Mutating a nanobody against a Vibrio phosphoserine phosphatase

The starting design is a 120-residue nanobody that sits against a largely helical patch of a Vibrio phosphoserine phosphatase, using all three CDRs and part of its framework. All structures and binding effects here are computed, and would need confirming by experiment.

Target: MNVIFDFDNTLLPEESTVEVLKIALSHKKGGDKTMRYLAEIAPRAFAGRATWQEKLIMLRTAMFVTRQTIDQYVASRVDALDPILKETFRSLTDKGVKLHVISGGYTEWIAPLLDAWEIQYDQLTANRFIWLGNRVLSIRPSPLLSSKGKVQVIEQWKSQHKTTGKFIIVGDGSADQDTLRYHASDAFVSAEYFQNNQLPSMERMRRASTPAEVGQHIDHFLTQLSPAA

Starting nanobody: QVQLQESGGGLVQAGGSLRLSCAASGSGFSIVAMGWYRQAPGKQRELVAHSISGGITEYADSVKGRFTISRDNAKNTVYLQMNSLKPEDTAVYYCNALVRDSSLLYSSYWGQGTQVTVSS

Backbone model:
Amino acid sequence: MNVIFDFDNTLLPEESTVEVLKIALSHKKGGDKTMRYLAEIAPRAFAGRATWQEKLIMLRTAMFVTRQTIDQYVASRVDALDPILKETFRSLTDKGVKLHVISGGYTEWIAPLLDAWEIQYDQLTANRFIWLGNRVLSIRPSPLLSSKGKVQVIEQWKSQHKTTGKFIIVGDGSADQDTLRYHASDAFVSAEYFQNNQLPSMERMRRASTPAEVGQHIDHFLTQLSPAA
Amino acid sequence: QVQLQESGGGLVQAGGSLRLSCAASGSGFSIVAMGWYRQAPGKQRELVAHSISGGITEYADSVKGRFTISRDNAKNTVYLQMNSLKPEDTAVYYCNALVRDSSLLYSSYWGQGTQVTVSS
Repeated sequence: MNVIFDFDNTLLPEESTVEVLKIALSHKKGGDKTMRYLAEIAPRAFAGRATWQEKLIMLRTAMFVTRQTIDQYVASRVDALDPILKETFRSLTDKGVKLHVISGGYTEWIAPLLDAWEIQYDQLTANRFIWLGNRVLSIRPSPLLSSKGKVQVIEQWKSQHKTTGKFIIVGDGSADQDTLRYHASDAFVSAEYFQNNQLPSMERMRRASTPAEVGQHIDHFLTQLSPAA
Repeated sequence: QVQLQESGGGLVQAGGSLRLSCAASGSGFSIVAMGWYRQAPGKQRELVAHSISGGITEYADSVKGRFTISRDNAKNTVYLQMNSLKPEDTAVYYCNALVRDSSLLYSSYWGQGTQVTVSS
């Protein structure tokens, strides 16, 4: 049995890329205006509908990110994981469940945060930057830059024989729900406790209005989908 | 391995001052950030202040203007000067250090905690 966690608004009570960019732009004139403009562009980019000019703006903004930006972000979130979610990871590990993290955020802070929180996991797949010294030069191409990327990543894990059996996904967004809709995952726990995107109900979907309900709904699906020999 | 030793806690009257210190010992890592967290009984642990390499400091709103964090990089020691203490500041204060090794792997270490009690 496999459980996949989204990161933003699932484990961490914010959109991490937004908060990192706020730090990167905090000393720049017009930073707030740039952040509002990015908020208009990002949904179209995620849906594959950004113009070349909009993609260039996103890239140029990412180039303000430095290793010190990352250090500052990670340092300020070393204790951000809800203890109930931390206990859920420990409990699932004790049951022999394989734990994975999949995110449209960036490995540069997600991996350090998972390590600082002392989270054990089998797979982490997230976006990455391309670096020139201490500064971001570019963004590494990845399926996770698009709304369909999580489906593609899970299918890649299966085709590479890295994982076997059934998958339960935990997340707050339509990209997480799409993994169930397109049969990459077998059950969905909608994380509604940091933000609620009011996702439509579907078969094999349960809603967690508190962090404690995440473990309860996972346990329900572990029983419903077991054994997955 | 990094070990953290806190000192300077104790009992003080409201309006008083205390200075906490935390010394990091160990080798093989670069210290990215050091800071202070506190946990009152029945509450979640919260950030108080931290010092990030490059001279950046951050404070919780509840302590801003009353507490000052400073760092001696040569000794890998962080200090928290706590002035105008209130009974609400009563908590166990924990030192935290975020380190990065040569492989860019981060690790977080916590001290054992030091009790601060502010009497009315």

Numbering runs sequentially along each chain, not by an antibody scheme. The nanobody's Val32, Arg100 and Tyr106 converge on target Asp71. CDR2 follows the same helix from target Gln68 to Ser76, and CDR3's Leu98 covers target Val74, Ala75 and Val78. Just past the helix, framework residues Tyr37, Arg45 and Trp110 meet target Asp79.

1. Predicted binding after Tyr106 to Val, in CDR3, is much weaker than at the start. The tyrosine hydrogen-bonds to target Asp71 and lies against Val74 and Pro112, whereas the valine variant cannot be placed reliably. A short, branched side chain probably cannot span that surface. Tyr106 stays.

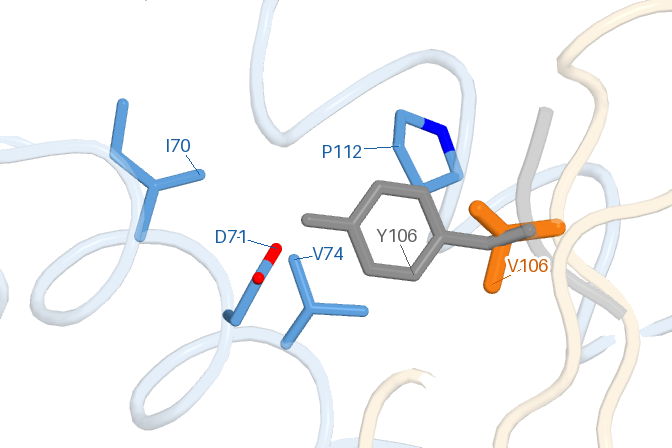
Tyr106 to Val, with the old side chain in gray, the new in orange, and target Ile70, Asp71, Val74 and Pro112 in blue. Throughout, dashed lines are the polar contacts of just the one model drawn; a bond that most other predictions lack is treated as absent in the text.

2. For Ser108 to Arg, in CDR3, modelled affinity is much higher than at the start. Serine rests on target Ala116, while arginine lies against Val78 and forms a salt bridge with Asp79. Framework Arg45 gives up its own bridge to that aspartate, and Tyr37 gains a hydrogen bond to it. Position 108 seems the better place from which to pair this charge, and the mutation is kept.

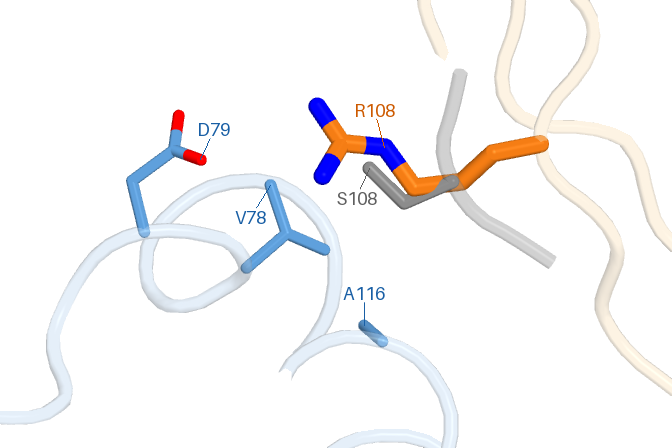
Ser108 to Arg, with target Val78, Asp79 and Ala116.

3. By the model, Ser53 to Val, in CDR2, probably raises affinity over the best design so far. The serine's initial backbone hydrogen bond to target Gln68 is no longer a steady contact by this stage. Valine settles against target Gln68 and Asp71, plausibly burying more of the helix face. It is carried forward.

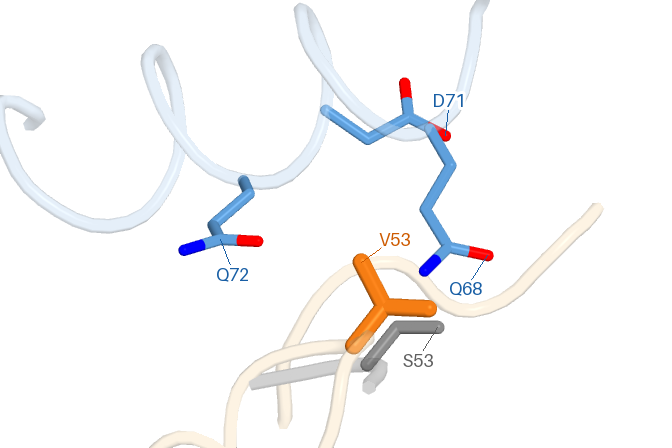
Ser53 to Val, beside target Gln68, Asp71 and Gln72.

4. With Ser103 to Asp, in CDR3, computed affinity comes out behind the best design so far. Neither residue holds a lasting contact with the target here, so the contacts do not explain the loss. Serine remains.

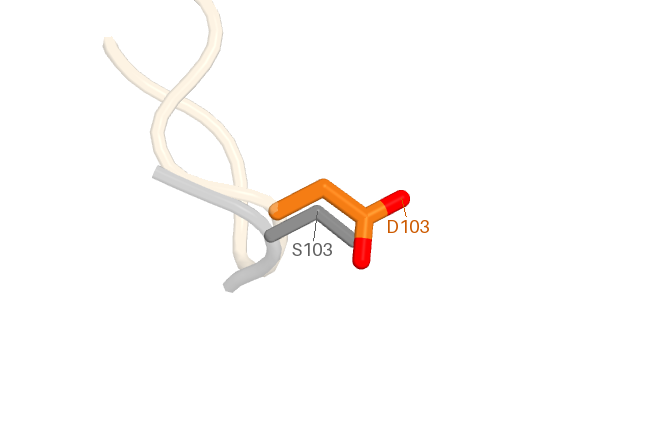
Ser103 to Asp, with no target residue near enough to draw.

5. Expected binding after Val32 to Phe and Ala33 to Trp in CDR1, with Val53 to Ser, is much weaker. Beforehand, both valines touch target Asp71 and Ala33 grazes target Ala75; afterwards, no convincing bound arrangement emerges. Two large rings may crowd the helix, though no mutation can be blamed individually. None is kept.

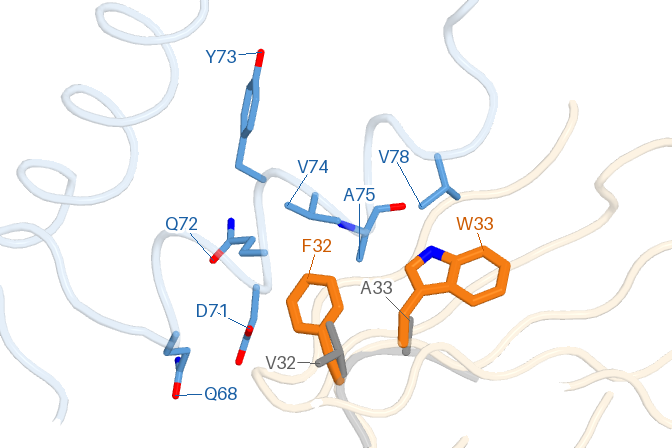
Val32 to Phe and Ala33 to Trp, laid onto the earlier design's pose, with target residues including Asp71, Val74 and Ala75.

6. For Ile56 to Arg in CDR2, with Leu98 to Phe and Tyr106 to Phe, predicted affinity is much lower than for the best design so far. Arg56 only brushes target Gln72, where isoleucine sits snugly, while Phe98 extends from target Ala75 to Val74 and Val78. Phe106 preserves the ring contacts but lacks the hydroxyl that bonds to target Asp71. That lost bond and the looser fit at 56 are both plausible causes. The set is dropped.

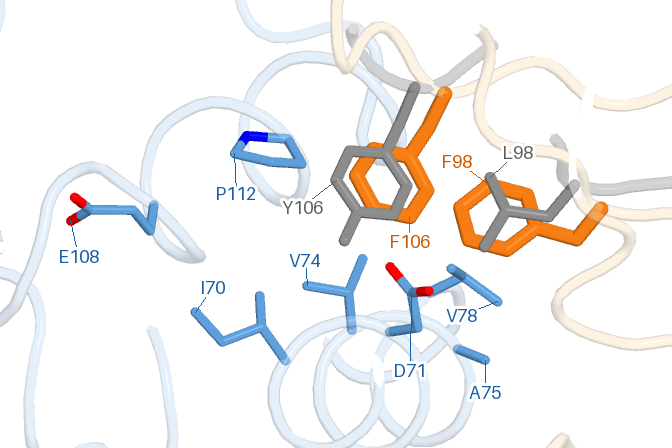
Tyr106 to Phe and Leu98 to Phe, with target residues including Asp71, Val74, Ala75, Val78 and Pro112.

7. By the model, Arg100 to Asn, in CDR3, probably lowers affinity sharply. A salt bridge to target Asp71 becomes a hydrogen bond, and the nanobody's Val53 and Ile56 lose contacts along the helix. A short, neutral amide seems a poor substitute for the charge, despite some new packing elsewhere. Arg100 stays.

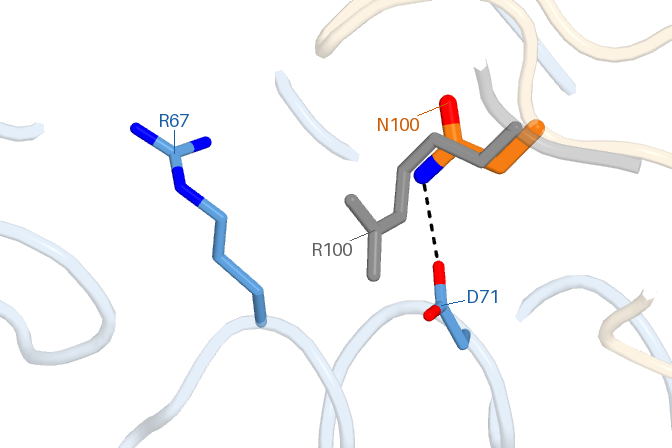
Arg100 to Asn, with target Arg67 and Asp71.

8. With Val53 to Thr, plus Asp101 to Arg and Ser103 to Asp in CDR3, computed affinity comes out ahead of the best design so far. Thr53 only skims the helix, and position 101 has no steady partner before or after. Asp103, however, now forms salt bridges with target Arg67 and Arg128, despite the like charge of nearby Glu108. The nanobody's Leu104 moves from target Arg67 onto Thr107, Glu108 and Arg128. Since Asp103 alone was unfavorable, its companions may help the loop settle differently, but the credit cannot be divided. All three are carried forward.

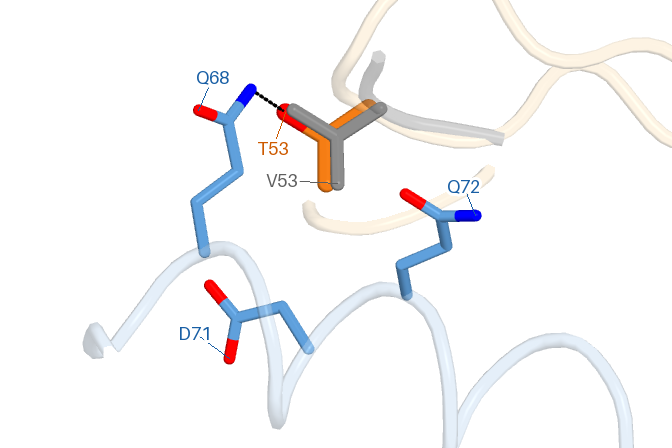
Val53 to Thr, against target Gln68, Asp71 and Gln72.

9. Modelled binding after Ile52 to Lys and Gly54 to Pro in CDR2, with Leu104 to Tyr, is weaker. Isoleucine covers target Gln72, Ala75 and Ser76, but lysine retains only Ser76. Position 54 stays marginal, and Tyr104 keeps leucine's partners. Reduced packing at 52 is a reasonable suspect, although proline could also strain the loop. These are set aside.

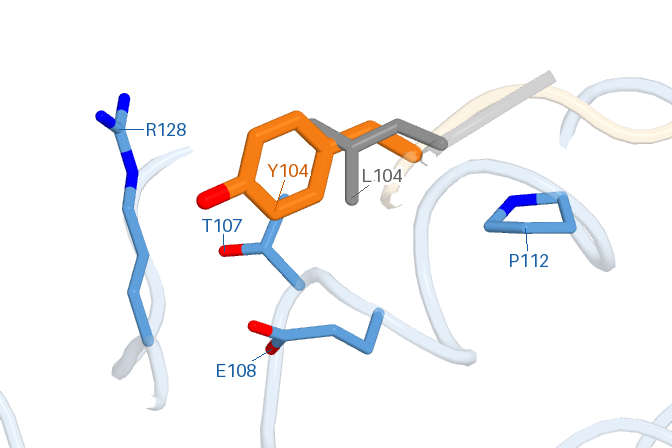
Leu104 to Tyr, with target Thr107, Glu108, Pro112 and Arg128.

10. For Tyr106 to Ser, expected affinity is lower than for the best design so far. Serine still touches target Pro112 but loses Val74 and the hydrogen bond to Asp71. A hydroxyl apparently needs the ring to carry it that far, so tyrosine is retained.

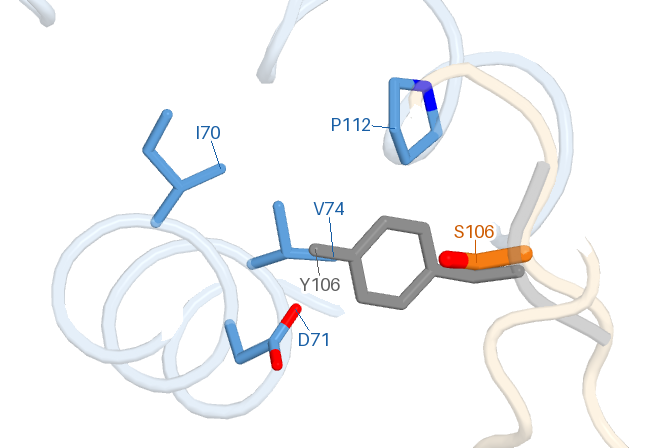
Tyr106 to Ser, with target Ile70, Asp71, Val74 and Pro112.

11. The model suggests that Thr53 to Ser, Asp103 to Phe and Leu104 to Trp together reduce affinity. Phe103 lies against target Arg67 and Trp131, with a backbone hydrogen bond to Arg67, but both salt bridges are gone. Trp104 holds only target Glu108, and Ser53 remains peripheral. The added aromatic bulk seems not to repay what is lost, and none is kept.

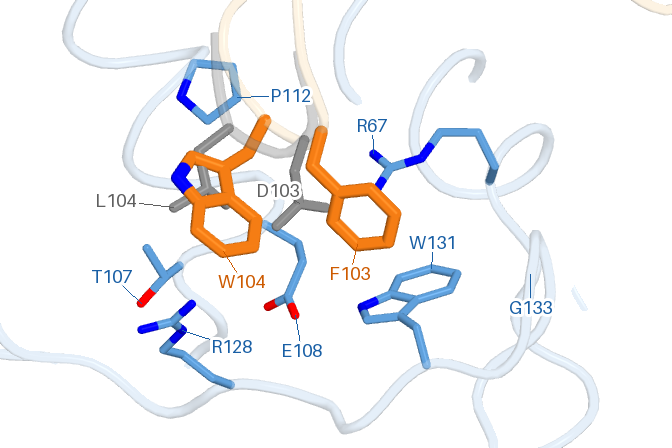
Leu104 to Trp and Asp103 to Phe, with target residues including Arg67, Glu108, Arg128 and Trp131.

12. With Arg100 to Asn again, now alongside Thr53, Arg101 and Asp103, predicted affinity comes out behind the best design so far. The salt bridge to target Asp71 once more gives way to a hydrogen bond. The neighboring Arg101 apparently cannot stand in, so Arg100 remains.

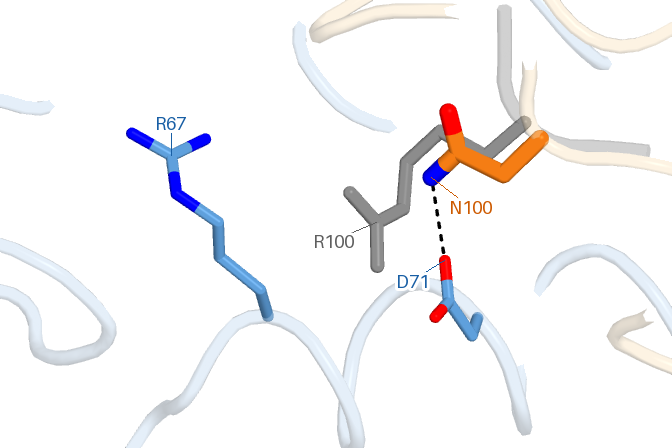
Arg100 to Asn, beside target Arg67 and Asp71.

13. Computed binding after Arg108 to Asp is much weaker. Arginine engages target Val78 and Asp79, while the aspartate variant finds no dependable placement. Repulsion from target Asp79 is the likely reason, consistent with trial 2. Arg108 stays.

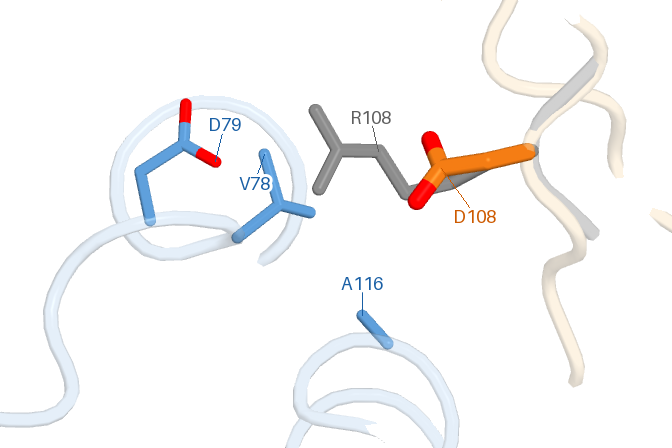
Arg108 to Asp, laid onto the earlier design's pose, with target Val78, Asp79 and Ala116.

14. For Leu98 to Phe alone, modelled affinity is similar to that of the best design so far. The ring keeps target Ala75 and Val78 and adds Val74, but the nanobody's Tyr106 loses that same valine, perhaps an even exchange. This hints that the other mutations caused the loss in trial 6, although the background differs. Leucine is retained.

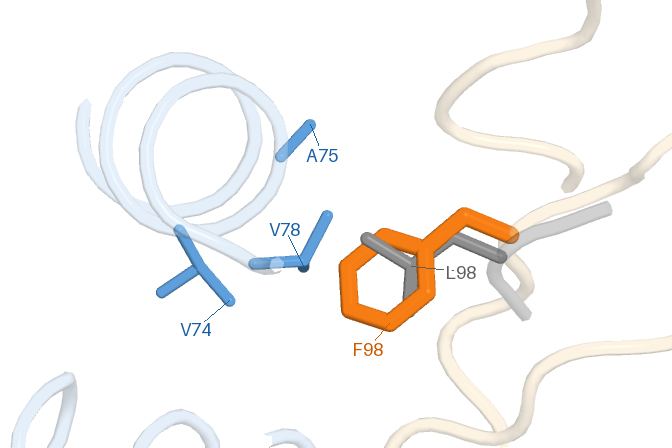
Leu98 to Phe, over target Val74, Ala75 and Val78.

15. By the model, Ile52 to Tyr probably lowers affinity. Tyrosine keeps target Ala75 and Ser76 but loses Gln72, and the nanobody's Ile56 and Glu58 also lose their hold on the helix. As with lysine, the longer side chain seems to fit less well. Ile52 stays.

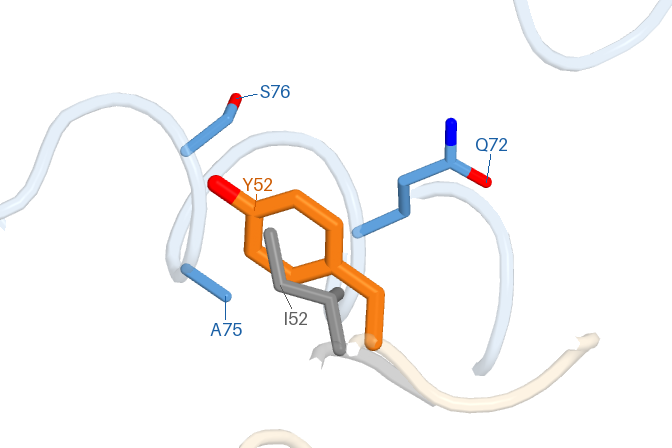
Ile52 to Tyr, with target Gln72, Ala75 and Ser76.

The best design overall comes from trial 8. It carries Ser53 to Thr, Asp101 to Arg, Ser103 to Asp and Ser108 to Arg, and is predicted to bind much more strongly than the start, with a confidently modelled interface.

Final nanobody: QVQLQESGGGLVQAGGSLRLSCAASGSGFSIVAMGWYRQAPGKQRELVAHSITGGITEYADSVKGRFTISRDNAKNTVYLQMNSLKPEDTAVYYCNALVRRSDLLYSRYWGQGTQVTVSS

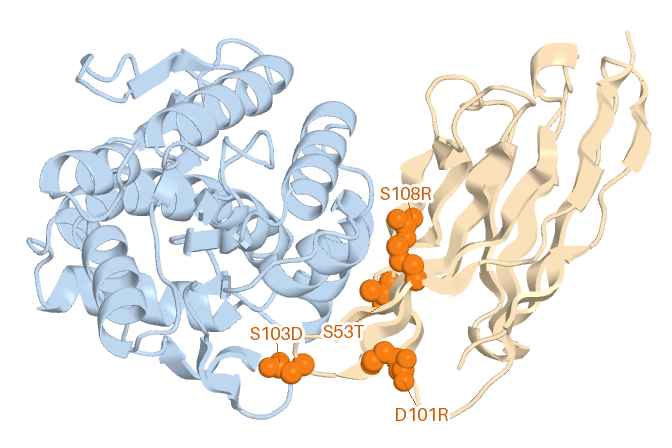
The final complex, with the target in pale blue, the nanobody in pale orange and the side chains that differ from the start as orange spheres.

Against this target, the predictions favor matched charges around a closely packed helix. On the nanobody, that means arginine at 100 for target Asp71, arginine at 108 for target Asp79, and tyrosine at 106, supplying both a ring and a hydrogen bond. Aspartate at 103 suits target Arg67 and Arg128, but is favored only in the company of Thr53 and Arg101. Moderate aliphatic side chains serve well at nanobody positions 32, 52, 56 and 104, while 98 accepts leucine or phenylalanine. The predictions argue against an acid at 108, a short neutral residue at 100, a small one at 106 and a longer one at 52. Less certainly, since they were tried only in combination, they also disfavor large aromatics at 32, 33, 103 and 104.